# Fitting a minibinder to a winged helix-turn-helix domain

How can a binder cover exposed aromatic rings while also accommodating the long, positively charged side chains around them? Burying nonpolar surface is generally favorable, but a charge stripped of water needs a partner. This is the problem posed by a site on a winged helix-turn-helix domain-containing protein from Pseudomonadota.

Target sequence: MLPSYQDLMKPVLEAAKNEEVKLSNVVDLLAERFNLSEDERTELLPSGRQAAFTNRVGWAKTYLTKAGLLDSTRRGHFVITELGQDALISGEEINNQYLKHFDDFNAFTKQKNGDSSKVEETTLQRQTKFCARPTNKSTMN

Starting binder, 81 residues: DYLAIYNFIDDNPFEFIELGQRRGFNVNDETFMSLMMAYELAEDEEEDDEAVAERVIREFLREHRMSFDDLMDIIAELLAQ

Structure prediction before any mutation:
Amino acid sequence: MLPSYQDLMKPVLEAAKNEEVKLSNVVDLLAERFNLSEDERTELLPSGRQAAFTNRVGWAKTYLTKAGLLDSTRRGHFVITELGQDALISGEEINNQYLKHFDDFNAFTKQKNGDSSKVEETTLQRQTKFCARPTNKSTMN
Amino acid sequence: DYLAIYNFIDDNPFEFIELGQRRGFNVNDETFMSLMMAYELAEDEEEDDEAVAERVIREFLREHRMSFDDLMDIIAELLAQ
Repeated sequence: MLPSYQDLMKPVLEAAKNEEVKLSNVVDLLAERFNLSEDERTELLPSGRQAAFTNRVGWAKTYLTKAGLLDSTRRGHFVITELGQDALISGEEINNQYLKHFDDFNAFTKQKNGDSSKVEETTLQRQTKFCARPTNKSTMN
Repeated sequence: DYLAIYNFIDDNPFEFIELGQRRGFNVNDETFMSLMMAYELAEDEEEDDEAVAERVIREFLREHRMSFDDLMDIIAELLAQ
């Protein structure tokens, strides 16, 4: 079946590890790497506006970029950063849990979990899993 | 300028979607990423980024029956947060 956008994070990062790459070429490369059938490659999202696989590669690239693991060099092109190289060398799984180690990613995803508030700390939910000294920020709008 | 609007949406997609939905527009994660990929996958790599941003934003507005003023109202609310 189609890989998820989190399954695509490491492959997308690896595709950009040696040189600047073009996003459309990465989509094609990964479609071949995952042995997508023609039906899977052309399966559209419910809106009918975009192939589901292309959309998922887009989300993987976006999250990696916001976490600082990729650098968008010019429209449609990107390359791995030093942080991205470190992530690949670490051998760790690269998924949303891994990306939560990066402050820029956390800042980006906070809009999804609620607005930032300097004084408000309503931590109820899932971010408390770290209980690390700094965790604190969970939020509900 | 349209490129500035595009970049702001790209930096704040989830709140943009939420506010758009609250205002009655049919936008979501899927259609938002389709907008961003239309910008990123534009065929002519040498085309001016502002021109590409204008084209993709105008099509997005048309598809979602959103006026430019509607878009700017959403952006203004985001900036006030």

The structures and all effects on binding are a prediction model's presumably reasonable guesses, not measurements. Each trial swaps binder residues in the working design, the best one so far.

## Trial 1: p.Tyr39Glu, p.Asp44Leu

Q: Tyr39, in the binder's third helix, lies against target Arg75, which loop residue Asp44 engages through a backbone hydrogen bond. What do glutamate and leucine do here?

A: The modelled interaction gets much weaker, so both are dropped. Glu39 forms a salt bridge with Arg75 and Leu44 keeps the backbone bond, but the binder shifts. Losing the ring may outweigh the new charge pair, though either swap could be responsible.

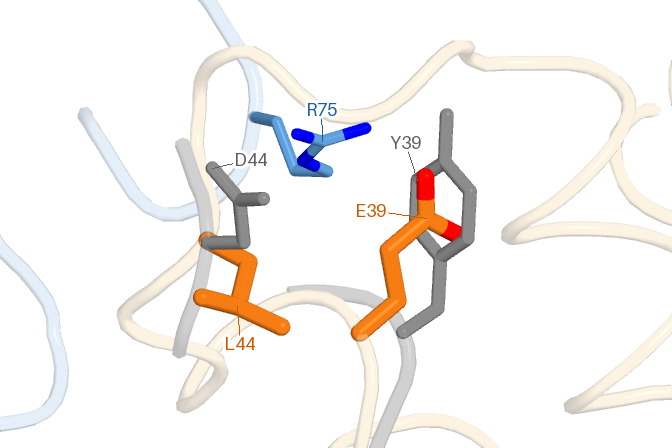
Positions of p.Tyr39Glu and p.Asp44Leu near target Arg75, with the old binder overlaid on the new pose, old side chains gray, new ones orange and target residues blue. Each close-up shows one of several predicted models, with close polar atoms joined by dashes; the discussion ignores those that don't recur across predictions.

## Trial 2: p.Phe14Lys, p.Tyr39Arg

Q: Phe14, in the second helix, touches target Trp59, Phe108, Gln111 and Lys112, while Tyr39 meets target Arg75. Can positive side chains replace these rings?

A: The modelled interaction weakens, and neither swap stays. Lys14 trades those partners for target Tyr63, and Arg39 sits against Arg75. Lost aromatic packing and like-charge repulsion are both plausible costs.

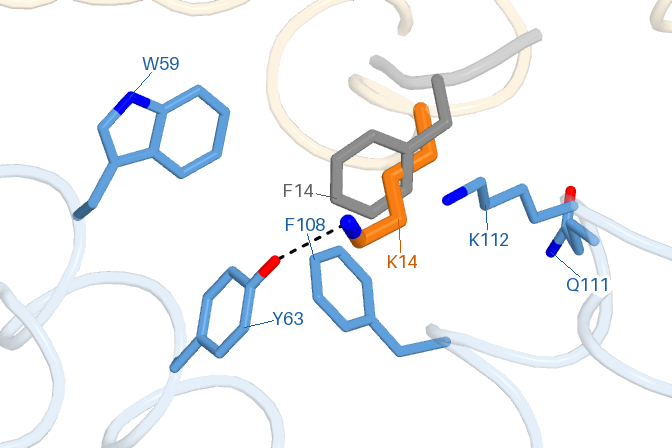
The p.Phe14Lys swap among target Trp59, Tyr63, Phe108, Gln111 and Lys112.

## Trial 3: p.Met33Glu, p.Ala42Ile, p.Asp44Ser

Q: Met33, in the third helix, covers target Asn55, Gly58 and Trp59. In the following loop, Ala42 grazes target Arg75 and Asp44 bonds to it. What follows from swapping all three?

A: A far weaker modelled interaction rules out the set. Glu33 keeps methionine's neighbors, Ile42 gains a backbone bond to Arg75, and Ser44 loses steady contact. Burying a charge at 33 is one likely penalty.

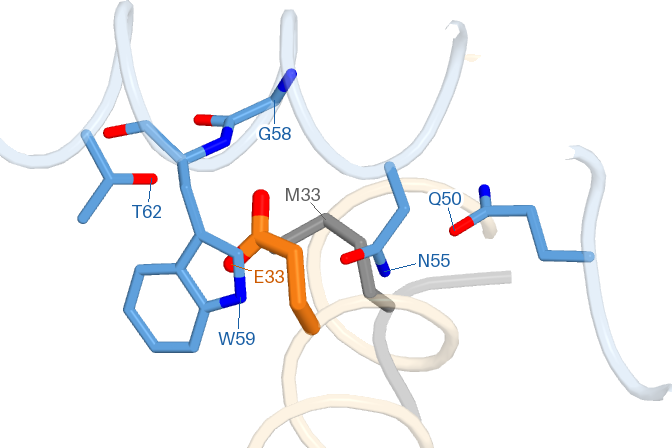
The p.Met33Glu swap beside target Asn55, Gly58 and Trp59.

## Trial 4: p.Val52Trp

Q: Val52, in the fourth helix, rests on target Arg75. How does a large ring compare?

A: The modelled interaction becomes much weaker, so valine stays. Trp52 still touches Arg75, but binder Glu40 loses its hydrogen bond to target Gly76, and binder Phe14 leaves target Gln111. The extra bulk probably disturbs the fit.

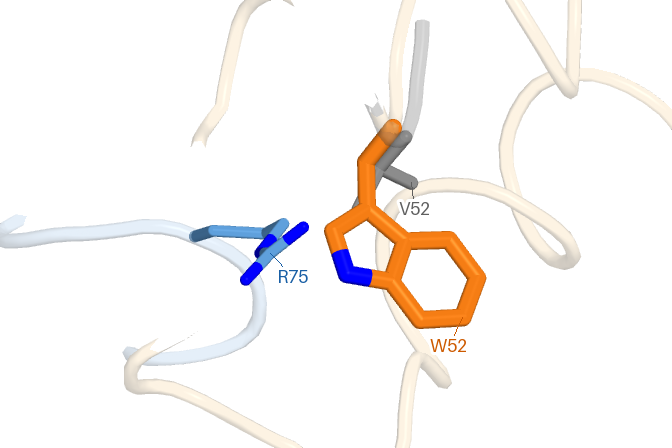
The p.Val52Trp swap next to target Arg75.

## Trial 5: p.Glu15Phe, p.Glu47Arg

Q: Glu15, in the second helix, and loop residue Glu47 make backbone hydrogen bonds with target Gln111 and Arg75, respectively. Do these acids matter?

A: The modelled interaction holds about steady, and the working design stands. Phe15 touches target Gln111 and Val119, while Arg47 has no steady partner. Gains and losses may cancel.

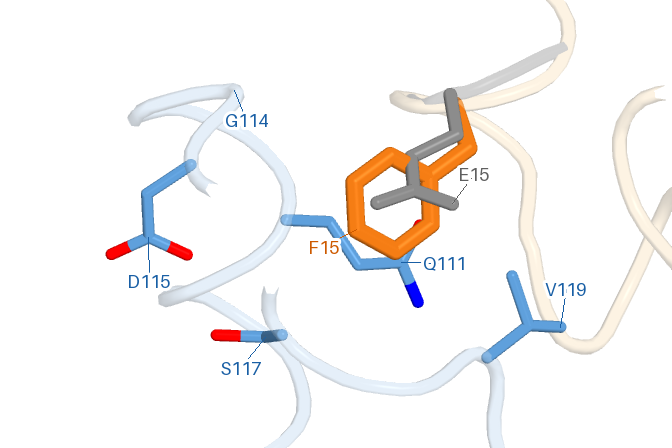
An overlay of p.Glu15Phe near target Gln111 and Val119.

## Trial 6: p.Asp29Glu

Q: Asp29, early in the third helix, only brushes target Trp59. What does one more methylene group do?

A: The modelled interaction gets stronger, and Glu29 joins the working design. It lies against Trp59 and forms a salt bridge with target Lys112, presumably because the longer chain can reach both.

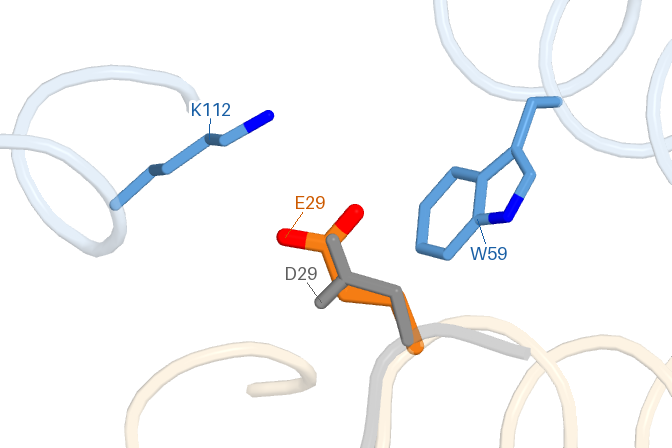
The p.Asp29Glu swap with target Trp59 and Lys112.

## Trial 7: p.Asp1Ser

Q: Asp1, at the binder's amino terminus, has no steady target partner. Does its charge count?

A: The modelled interaction is essentially unchanged, and the swap is set aside. Ser1 also makes no lasting contact, which likely explains this.

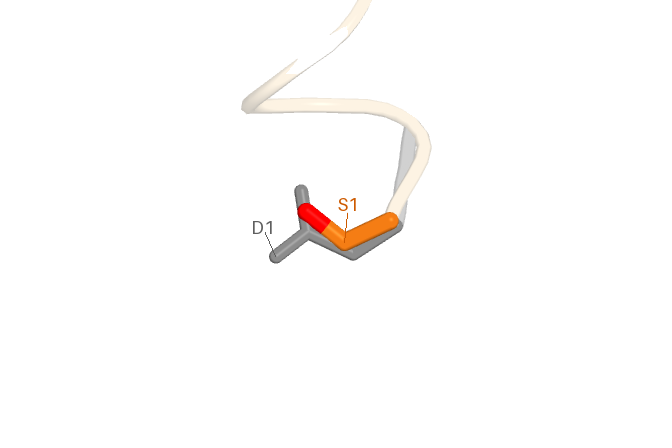
The p.Asp1Ser swap, with no target residue close enough to draw.

## Trial 8: p.Asp49Lys

Q: Asp49, in the fourth helix, forms a salt bridge with target Arg75. What happens when its charge is reversed?

A: The modelled interaction weakens sharply, so aspartate remains. Lys49 finds no steady partner and the binder moves, probably because repulsion replaces attraction.

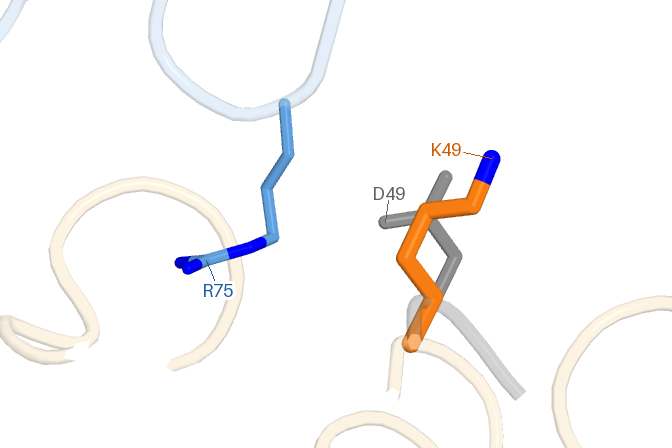
The p.Asp49Lys swap near target Arg75.

## Trial 9: p.Glu63Asn

Q: Further along that helix, Glu63 pairs with target Arg49. Can a neutral amide substitute?

A: Little changes in the strength of the modelled interaction, and the swap is not adopted. Asn63 touches Arg49 without a salt bridge, suggesting that this charge pair contributes little.

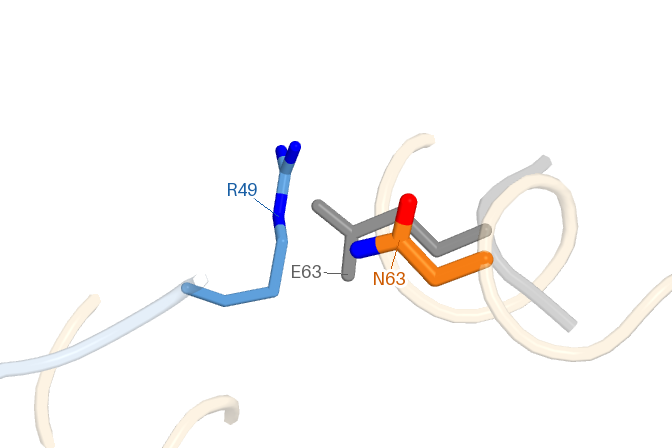
The p.Glu63Asn swap beside target Arg49.

## Trial 10: p.Phe14Trp, p.Leu41Ile

Q: Phe14 now touches target Tyr63 alongside its original partners, and third-helix Leu41 covers target Leu23 and Ser24. How do related hydrophobic residues fare?

A: They weaken the modelled interaction and are discarded. Ile41 keeps leucine's partners, while Trp14 bonds to the backbone of target Phe108 but loses Tyr63. The pose shifts, so either new shape may fit less well.

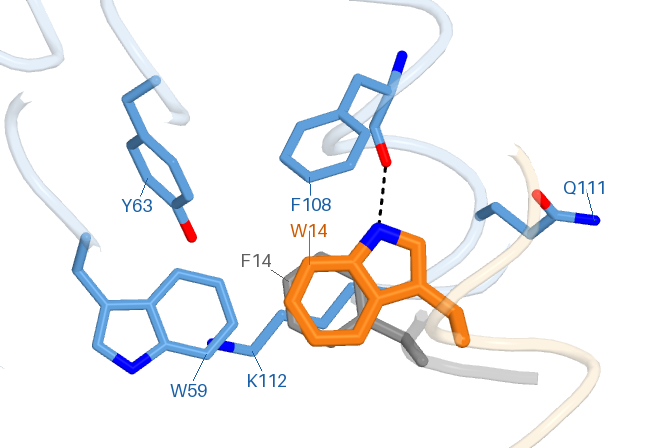
The p.Phe14Trp swap among target Trp59, Tyr63, Phe108, Gln111 and Lys112.

## Trial 11: p.Glu18Arg, p.Phe32Tyr, p.Tyr39Phe

Q: Glu18, in the second helix, has no steady target contact. In the third, Phe32 meets target Trp59 and Tyr39 meets target Arg75. What comes of reversing a charge, adding one hydroxyl and removing another?

A: The modelled interaction strengthens, and all three carry forward. The binder shifts, yet both rings keep their partners and Arg18 gains none. These contacts do not explain the gain.

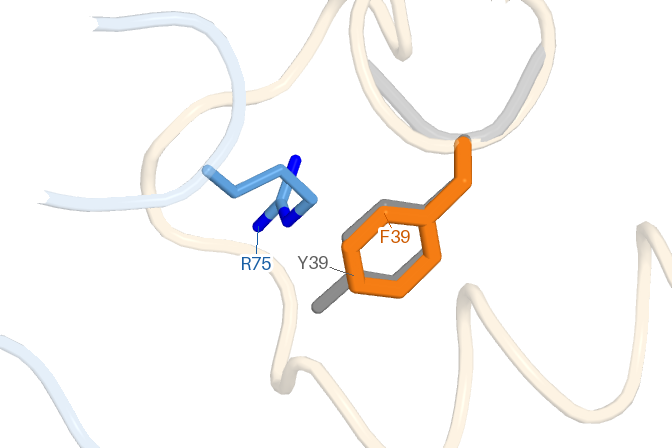
An overlay of p.Tyr39Phe against target Arg75.

## Trial 12: p.Asn12Tyr, p.Ser34Glu

Q: Loop residue Asn12 skims target Gln111, and third-helix Ser34 touches target Gln50. What do larger side chains do?

A: They give a stronger modelled interaction, and both enter the working design. Tyr12 packs against Gln111. Glu34 keeps Gln50 and adds contact with target Leu45, a hydrogen bond to target Ser47 and a salt bridge to target Arg49. Greater reach plausibly helps, though the credit cannot be divided.

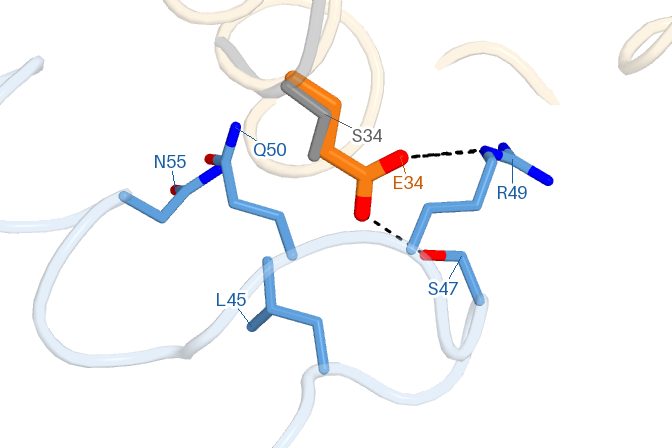
The p.Ser34Glu swap by target Leu45, Ser47, Arg49 and Gln50.

## Trial 13: p.Tyr2Trp, p.Phe39Tyr, p.Glu63Asp

Q: Tyr2, in the first helix, lacks a steady partner, Phe39 lies on target Arg75, and Glu63 pairs with target Arg49. Do close relatives make a difference?

A: The modelled interaction stays about level, and none is kept. Trp2 has no partner either, while Tyr39 and Asp63 preserve the old contacts. Either ring seems acceptable at 39.

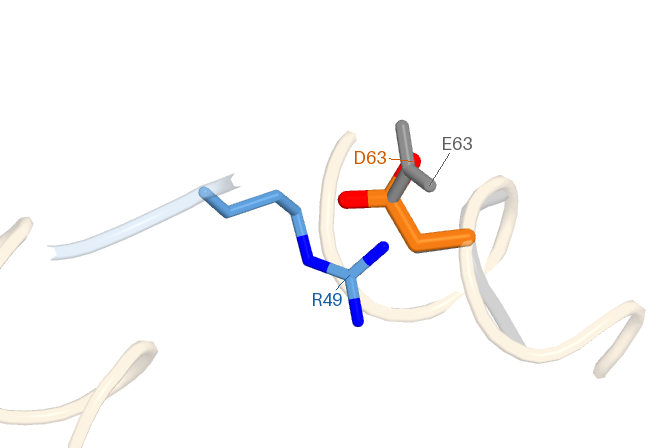
The p.Glu63Asp swap beside target Arg49.

## Trial 14: p.Glu30Met

Q: Glu30, in the third helix, touches target Leu45 and makes a backbone hydrogen bond with target Asn55. How does methionine compare?

A: The modelled interaction is about as strong as before, so glutamate stays. Met30 keeps both contacts, which apparently need no charge, although binder Glu34 loses its bridge to target Arg49.

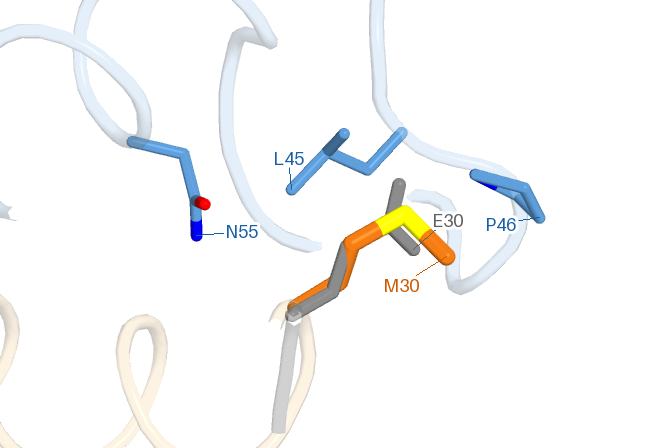
The p.Glu30Met swap near target Leu45, Pro46 and Asn55.

## Trial 15: p.Met33Ile, p.Glu54Asp

Q: Met33 spans target Asn55, Gly58 and Trp59, while fourth-helix Glu54 has no steady contact. What do a branched chain and a shorter acid do?

A: The modelled interaction turns far weaker, and both are dropped. Ile33 touches Trp59 and target Thr62 but leaves Asn55 and Gly58; Asp54 remains unpartnered. Together with trial 3, this suggests that position 33 suits a flexible, nonpolar chain, though neither trial isolates it.

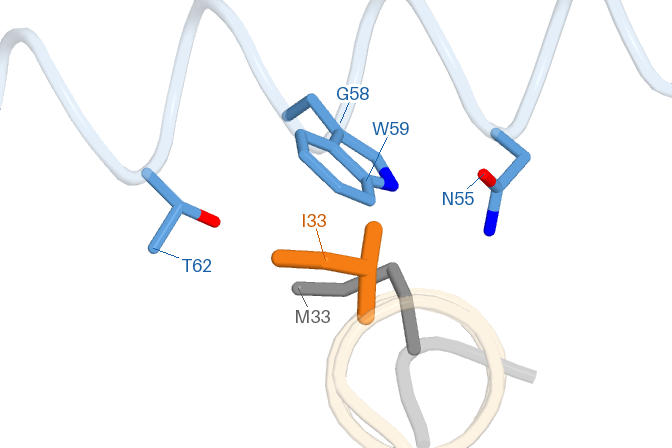
The p.Met33Ile swap with target Asn55, Gly58, Trp59 and Thr62.

## Trial 16: p.Glu29Trp, p.Val52Asp

Q: Glu29 engages target Trp59 and Lys112, and Val52 rests on target Arg75. What if a ring faces the tryptophan and an acid faces the arginine?

A: The result is a much weaker modelled interaction, so neither stays. Asp52 bridges to Arg75. Trp29 touches target Trp59, Thr62 and Tyr63 but loses the Lys112 bridge, and binder Phe14 and Tyr32 come off Trp59. The new ring may crowd out its neighbors, and position 52 may need a small nonpolar group.

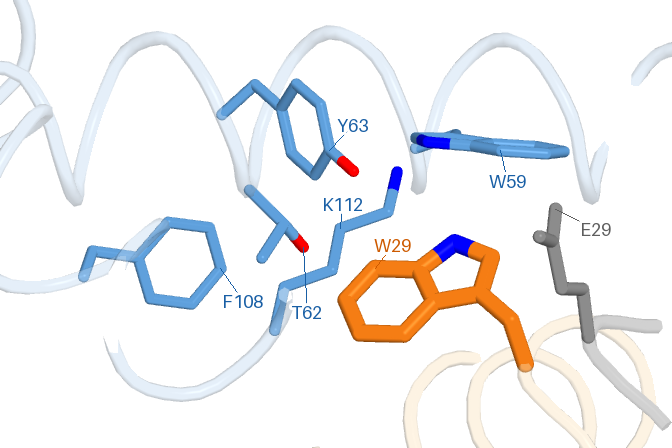
The p.Glu29Trp swap among target Trp59, Thr62, Tyr63 and Lys112.

## Trial 17: p.Met37Trp, p.Glu40Leu, p.Gln81Asn

Q: In the third helix, Met37 contacts target Leu23, Gln50, Thr54 and Gly58, while Glu40 pairs with target Lys61 and bonds to target Gly76's backbone. Terminal Gln81 has no steady partner. How does this trio of swaps fare?

A: The modelled interaction gets far weaker, and the set is discarded. Trp37 adds target Val27, but Leu40 loses both polar links; Asn81 remains unpartnered. Crowding at 37 or the lost links at 40 could account for it.

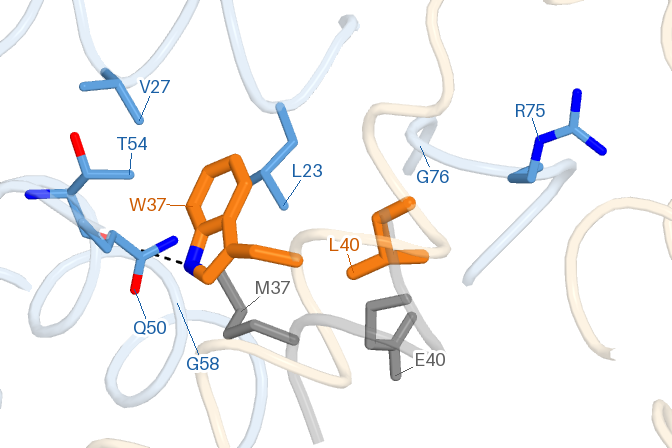
The p.Met37Trp and p.Glu40Leu swaps near target Leu23, Val27, Thr54 and Gly76.

## What this target wants from a binder

The best design emerges from trial 12, with a confidently predicted interface and a far stronger modelled interaction than the start. It carries p.Asn12Tyr, p.Glu18Arg, p.Asp29Glu, p.Phe32Tyr, p.Ser34Glu and p.Tyr39Phe.

Final sequence: DYLAIYNFIDDYPFEFIRLGQRRGFNVNEETYMELMMAFELAEDEEEDDEAVAERVIREFLREHRMSFDDLMDIIAELLAQ

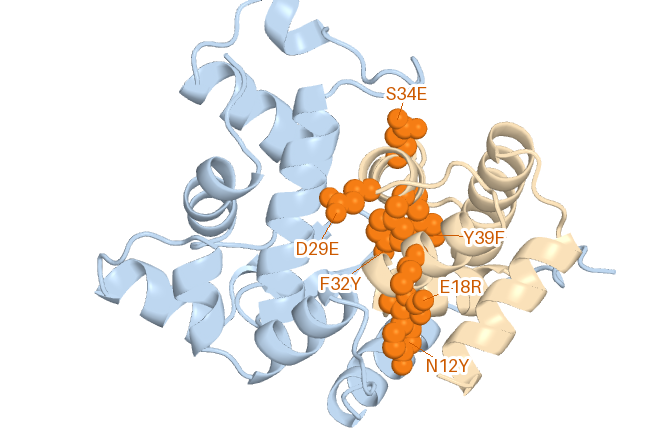
The final complex, with the target pale blue, the binder pale orange and side chains that differ from the start as orange spheres.

The predictions favor a nonpolar center, with binder Phe14, Tyr32 and Met33 around target Trp59, and binder Met37 and Leu41 on target Leu23. Around it they favor well-placed acids: binder Glu29 for target Lys112, Glu34 for Arg49, Glu40 for Lys61 and Asp49 for Arg75. That last arginine also appears to suit a ring at binder position 39 and a compact valine at 52. Support is clearest at binder positions 29, 49 and 52, which were swapped alone, while 1, 30 and 63 look tolerant.

The predictions argue against positive charge at binder position 49, bulk at 52 and, less certainly, charged or reshaped residues in the nonpolar center. An added salt bridge or larger ring is best avoided when it costs the packing already there.